# Reviewing a minibinder against a KSB1 FlgD/Vpr Ig-like domain

The surface this binder covers consists of several β-strands and their adjoining loops, with hydrophobic side chains in the middle and charged ones around them. It belongs to a FlgD/Vpr Ig-like domain-containing protein from a candidate division KSB1 bacterium. All structures and effects described here come from computational prediction, and none has been confirmed by experiment.

Target sequence: MARRLHDPGDLPKSFDDEEVISDQSPVTSYELSQNYPNPFNPSTTISFQLPVISEVLLSIFNTNGQLVKKLAAGEMGPGRHNLVWDATDARGQRVASGVYLYVLKAGDPSAGSGRGFTAQRKLVLMK

Starting binder, 85 residues: DEDDFLYLIIRPFDENDLNLLMPSKEYLEDVLEKAEEKGRYFFFKAKSFEELLEKVKETLKEEFDEDEVDFDEVEKILEIMYKNQ

Here is the predicted structure of the unmutated complex.
């Protein structure tokens, strides 16, 4: 079951036959993509891929390792996902220009605790 | 045992400094296969985070000059990843 990520409002109304349901998410591996734009102002899109239903945590940190914001937490379905960071912290306050880190922690919930994938990339905010 | 190992793959990218991936053992082969498809990568296996850091620093210093890779920054990033796994 897909999580309530924003589907495009222009979702095609083609009714897939039951035999073509598997064509919805042709991803085969966990992946964390570079954000776009980068450098960015005022917002950037972070993209990642899940090959299966996964327990996901995507977090923004400053370079001192302090958590700035959790952009996603919980179970998410297979496929490609896009999240927007507007350069605000958890209180909604705009953060300072500079380098930040985004970290994806994802794992197959059926594989048990401690099984997963963690990846990290940098992003650059230039106000 | 082997379930207690830390695994790290580092893939250099031109757009950013380094892409760092810490898979559990169950996903290690998949991550290595994708890294091999994309080109150059470094693979590390260690029983502790301190051992991992020493292996990473030794390898990166052999493979890169200090103006190609900021080793202190890589250490800080790995600490963030390890604390949040």
């Amino acid at each position: 079951m897909a999580r309530r990520l924003h589907d495009p409002g222009d979702l095609p109304k083609s009714f897939d036959d039951e035999e073509v349901i598997s064509d919805q998410s042709p991803v085969t591996s966990y992946e964390l993509s570079q954000n776009y734009p980068n450098p960015f102002n005022p917002s950037t899109t972070i993209s990642f891929q899940l090959p299966v239903i996964s327990e996901v945590l995507l977090s923004i940190f400053n370079t001192n390792g302090q958590l700035v914001k959790k952009l996603a937490a919980g179970e998410m379905g297979p496929g490609r996902h896009n999240l927007v960071w507007d350069a605000t912290d958890a209180r909604g306050q705009r953060v300072a220009s500079g380098v930040y880190l985004y970290v994806l922690k994802a794992g197959d919930p059926s594989a048990g605790s401690g099984r997963g994938f963690t990846a990290q990339r940098k992003l650059v905010l230039m106000k | 045992d082997e379930d207690d190992f830390l695994y790290l793959i580092i893939r250099p990218f031109d757009e950013n400094d380094l892409n760092l991936l810490m898979p559990s053992k169950e996903y290690l082969e998949d991550v290595l296969e994708k890294a091999e498809e994309k080109g150059r990568y470094f693979f590390f296996k260690a029983k502790s985070f301190e051992e991992l850091l020493e292996k990473v620093k030794e390898t990166l210093k052999e493979e890169f000059d200090e103006d190609e890779v900021d080793f202190d920054e890589v250490e800080k990033i790995l600490e963030i990843m390890y604390k949040n796994q």

Binder strand 2 and the following loop pair with the target backbone at Q120, T118 and G116. Binder helix 1 lies against target Y30, R115 and F117, while helix 3 covers target F61, L101 and Q120. Each mutant is made from, and compared with, the best design so far.

## Helix 3 and the paired strand

N84L makes predicted affinity much higher. The binder's asparagine rests on target F61, whereas leucine, in a shifted pose, packs against target V103 and makes a backbone hydrogen bond to K105. A nonpolar side chain probably suits this hydrophobic patch better than an amide. The replacement is carried forward.

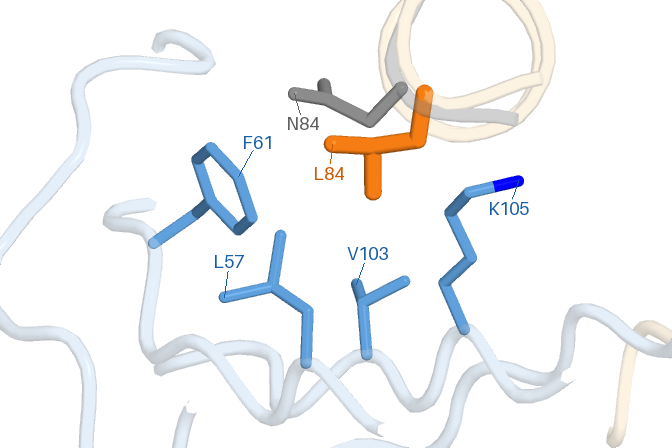
N84L near target L57, F61, V103 and K105, with the old binder laid onto the new pose; close-ups show old side chains in gray, new ones in orange and target residues in blue. In every panel, a dashed line is a polar contact in that particular model; the discussion ignores those that don't recur across predictions.

L20A/L84I ranks about level with the best design so far and is not kept. Binder A20 retains the backbone hydrogen bond to target Q120, which needs no long side chain. Isoleucine at 84 reaches target L57 and F61 as well as V103, but the pair gains nothing overall.

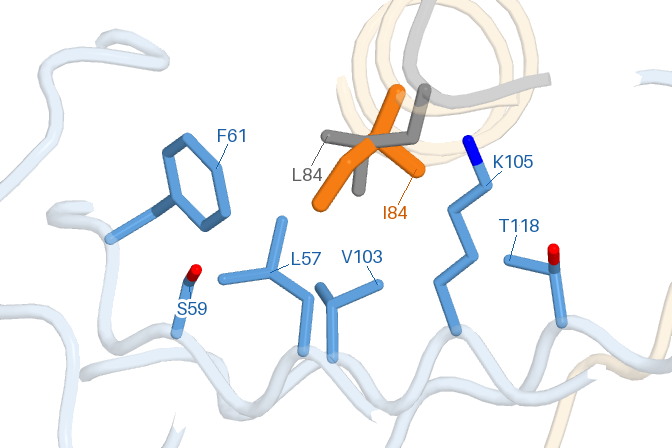
L84I beside target L57, F61, V103 and K105.

## The charged rim and the loop after strand 2

F13R/E26Q/F42Q/T59L scores far below the best design so far. Binder R13 puts a positive charge near target R121, and Q26 gives up the salt bridge to target R115. Either could be costly, as could changes to the fold at binder positions 42 and 59, which have no steady target contact.

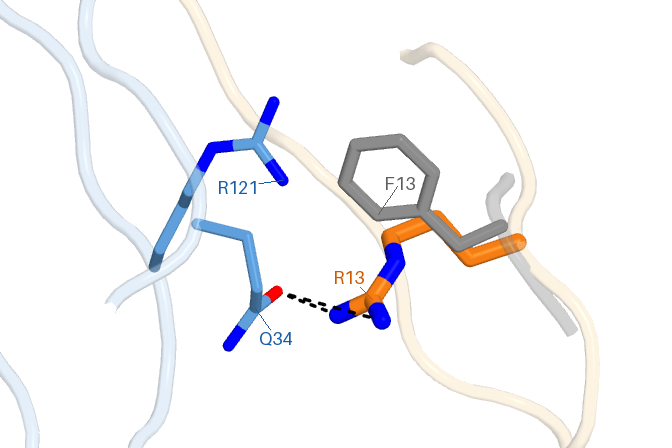
F13R near target Q34 and R121.

E36Q/R40W/F42M/I80E is a much poorer predicted binder, with no reliable placement on the target. Of the four original residues, only I80 makes steady contact, against target F61 and G65. A carboxylate in that nonpolar setting is a plausible cause, though it is not tested alone.

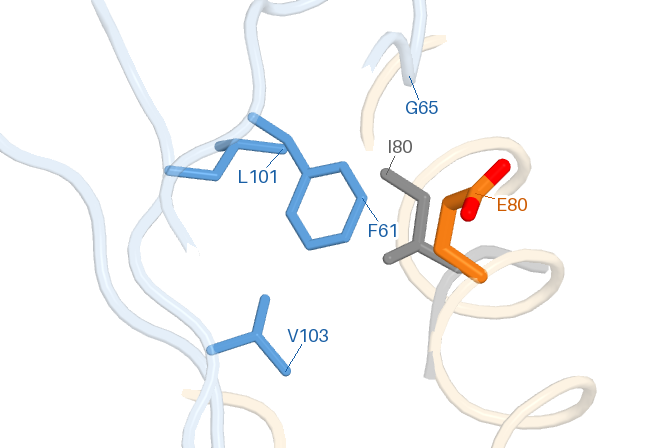
I80E laid onto the earlier pose, with target F61, G65, L101 and V103.

For N16D/S24Y/R40Y/E73T, the predicted effect is strongly negative, and the binding pose is again uncertain. Binder S24 fits against target R115 and G116 and hydrogen-bonds to the G116 backbone, so tyrosine may be too bulky there. The mutant also removes binder E73, the salt-bridge partner of target K122.

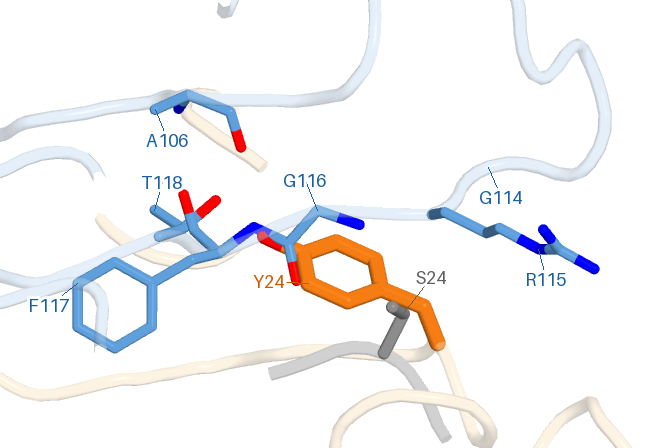
S24Y laid onto the earlier pose, with target G114, R115, G116 and F117.

## Along helix 3 and the binder's sheet

L84H ranks lower. Histidine leans on target F61, as the starting asparagine does, and loses both the V103 packing and this position's backbone bond to K105. The result supports a preference for an aliphatic side chain here.

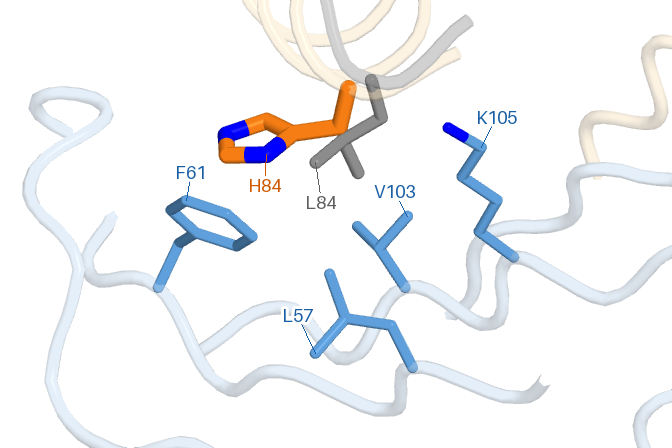
L84H among target L57, F61, V103 and K105.

With P23Q/T59R, predicted affinity is far lower and no dependable pose emerges. Binder P23 only grazes target G116 and F117, and T59 has no stable contact. Proline may shape the backbone between the paired residues M22 and S24, but its role cannot be separated from that of T59R.

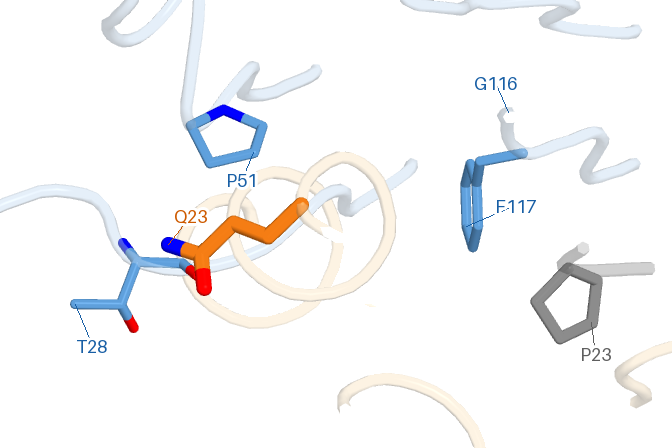
P23Q laid onto the earlier pose, near target T28, P51, G116 and F117.

L20Y/K76E has an essentially neutral predicted effect and is set aside. Binder Y20 keeps the backbone bond to target Q120 and adds packing against it. Binder E76 settles against target N64 and G65, hydrogen-bonding to the G65 backbone. The pose shifts and binder F13 loses its packing on target R121, which may offset these additions.

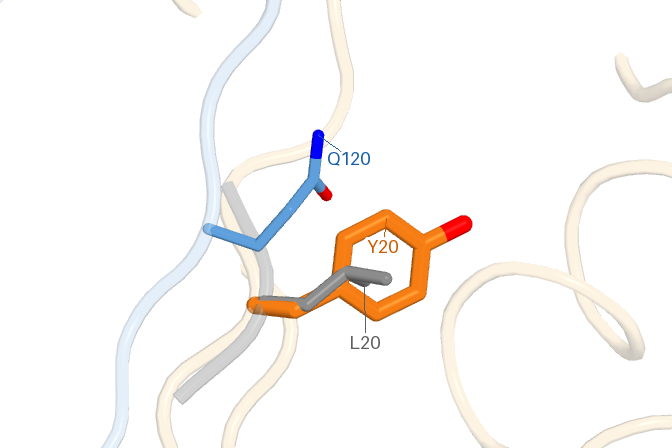
L20Y beside target Q120.

F42Y leaves predicted affinity about the same and is not adopted. The pose moves, but neither ring holds a steady contact with the target, so the added hydroxyl appears to matter little.

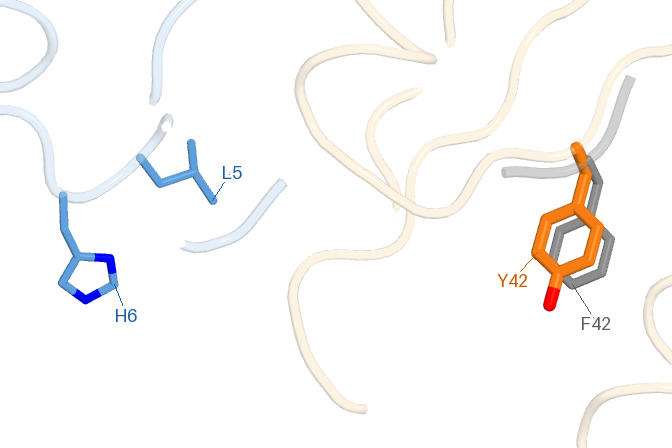
F42Y with target L5 and H6.

F13N scores above the best design so far and is carried forward. Phenylalanine packs against target R121, while asparagine hardly reaches it. The contacts do not explain the gain, though they suggest that this packing is dispensable.

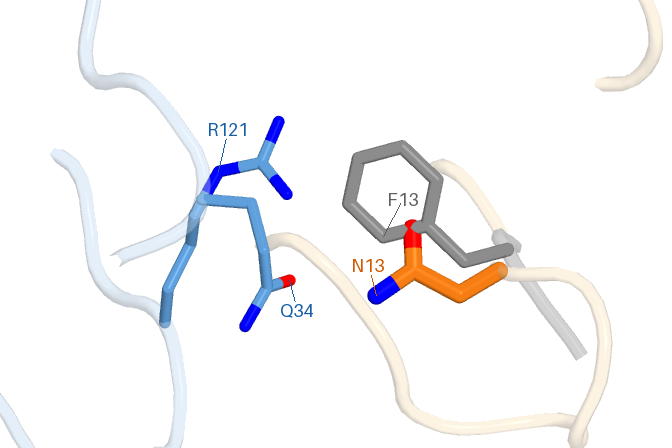
F13N near target Q34 and R121.

L20N ranks much lower. Binder position 20 loses its backbone bond to target Q120, the pose shifts, and the salt bridge from binder K38 to target E31 disappears. Mutants with alanine or tyrosine here keep the pairing, so asparagine, which is polar and a weak strand former, may unsettle strand 2.

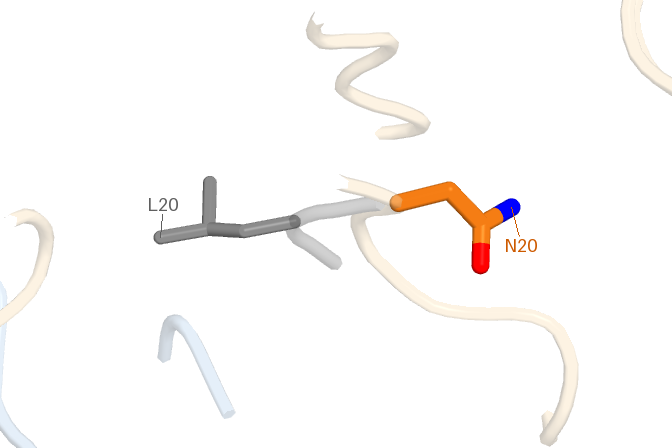
L20N with the old binder laid onto the new pose and no target residue close enough to draw.

The predicted effect of P23Y is large and negative. Tyrosine makes only a faint contact with target G116, and binder V31 loses its packing on target F117. This isolated replacement strengthens the inference that proline helps position the loop and helix 1.

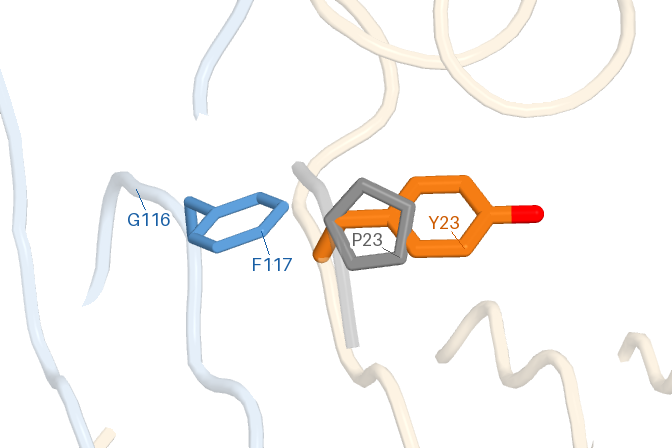
P23Y beside target G116 and F117.

## The central face and its borders

L18A/K34R/I80M/L84R is a far poorer predicted binder, and its position on the target is unresolved. Binder L18 and K34 make only marginal contacts beforehand, while I80 and L84 cover target F61 and V103. Arginine at 84 would bring charge onto that patch and close to target K105, a likely penalty that is not isolated here.

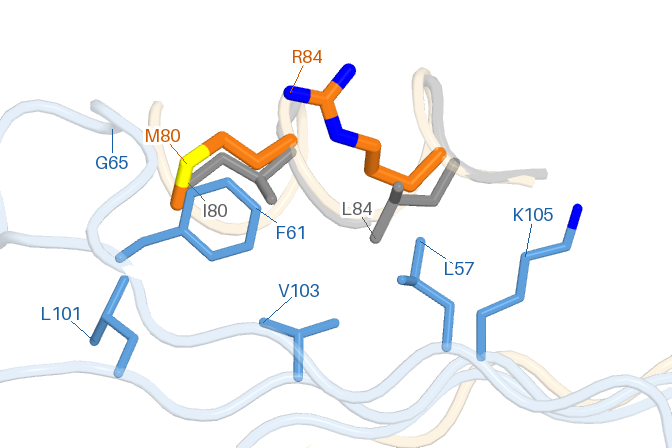
L84R and I80M laid onto the earlier pose, with target F61, L101, V103 and K105.

L21A/V31Q/E73L/M81L gives higher predicted affinity. Binder A21 still packs on target F117 and A119, and Q31 keeps the F117 contact while adding a hydrogen bond to the target Y30 backbone. Binder L73 trades the salt bridge with target K122 for packing on T63, and L81 covers target T118 and A119 but no longer Q120. Binder I80 takes over the target V103 contact from L84. The gain may reflect a better overall fit, with no single replacement earning the credit, and all four are carried forward.

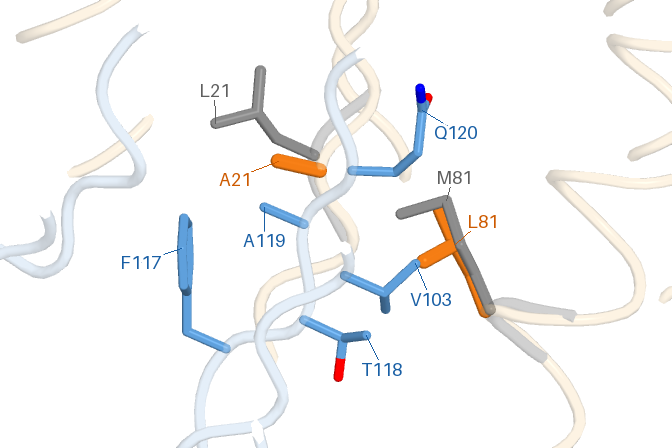
M81L and L21A with target V103, F117, T118, A119 and Q120.

L18Q/E26R/D30P/L73M scores below the best design so far. Binder R26 swaps a salt bridge with target R115 for one with D108, and also contacts target S110 and A111. Binder P30 loses the hydrogen bond to target S29 and may distort helix 1. Binder Q18 stays peripheral and M73 still rests on target T63, so the helix 1 replacements are the likelier causes.

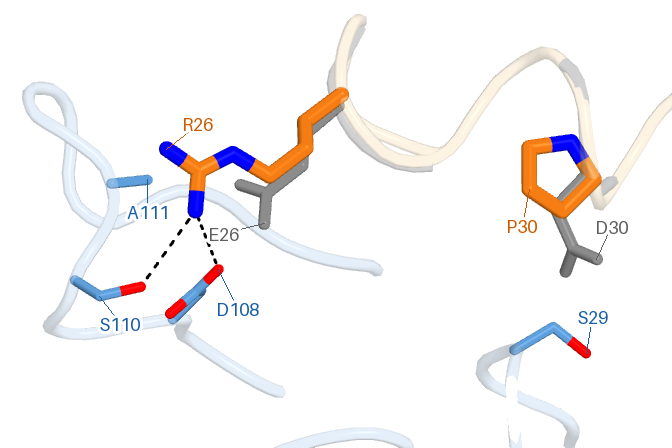
E26R and D30P near target S29, D108, S110 and A111, with the old binder laid onto the new pose.

I77F makes predicted affinity much lower. Phenylalanine meets the same target residues as isoleucine, L101 and Q120, but the surrounding contacts rearrange. Some are gained, while binder A21, K76 and I80 lose their packing on target A119, N64 and V103, respectively. The ring is probably too large to let helix 3 sit as before.

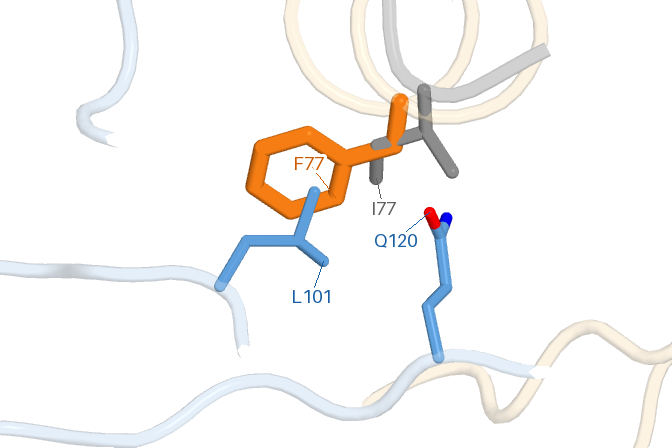
I77F against target L101 and Q120.

L20F/K76I is a better predicted binder and is kept. Binder F20 preserves the backbone bond to target Q120 and adds packing against it, and I76 rests on target N64 as lysine does. Binder L81 regains contact with Q120, while A21 loses target A119. Since L20Y/K76E adds similar packing at Q120 without a gain, the aromatic ring alone cannot be credited.

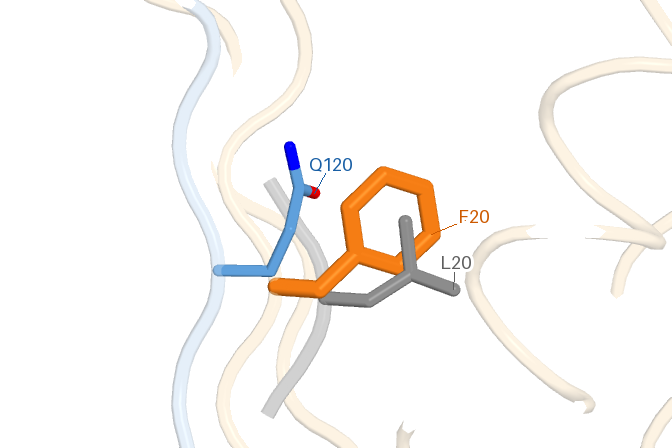
L20F beside target Q120.

## What the target's surface favors

The best design overall carries F13N/L20F/L21A/V31Q/E73L/K76I/M81L/N84L. It ranks far higher than the start and has a confidently predicted interface.

Final binder: DEDDFLYLIIRPNDENDLNFAMPSKEYLEDQLEKAEEKGRYFFFKAKSFEELLEKVKETLKEEFDEDEVDFDLVEIILEILYKLQ

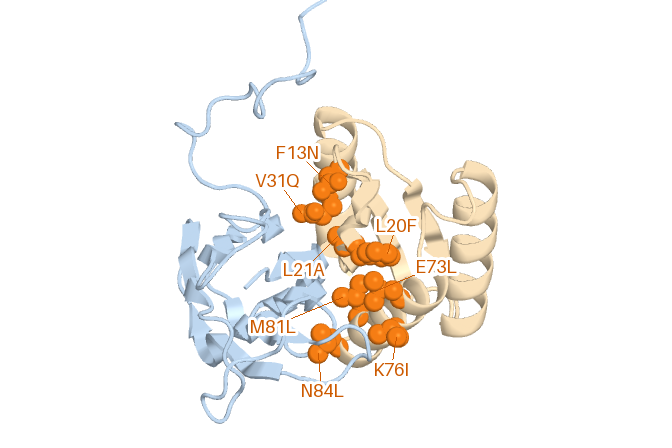
The final complex, with the target in pale blue, the binder in pale orange and side chains that differ from the start as orange spheres.

The predictions favor intact backbone pairing from binder residues 20, 22 and 24 to target Q120, T118 and G116. Binder position 20 accommodates leucine or an aromatic ring, and 23 does best as proline. Serine at 24 and glutamate at 26 suit target G116 and R115, although neither is varied alone.

On binder helix 3, the predictions favor medium-sized aliphatic side chains: I77 over target L101 and Q120, I80 over F61 and V103, L81 over A119 and Q120, and L84 beside K105 and T118. Nonpolar residues at binder 73 and 76, Q31 against target Y30 and F117, and a small A21 are supported only in combination. At binder 13, asparagine is preferred to phenylalanine.

The clearest things to avoid in the binder are asparagine at 20, tyrosine at 23, phenylalanine at 77 and polar side chains at 84. Combined mutants also caution against charge at 80, bulk at 24, proline at 30 and arginine at 13, facing target R121.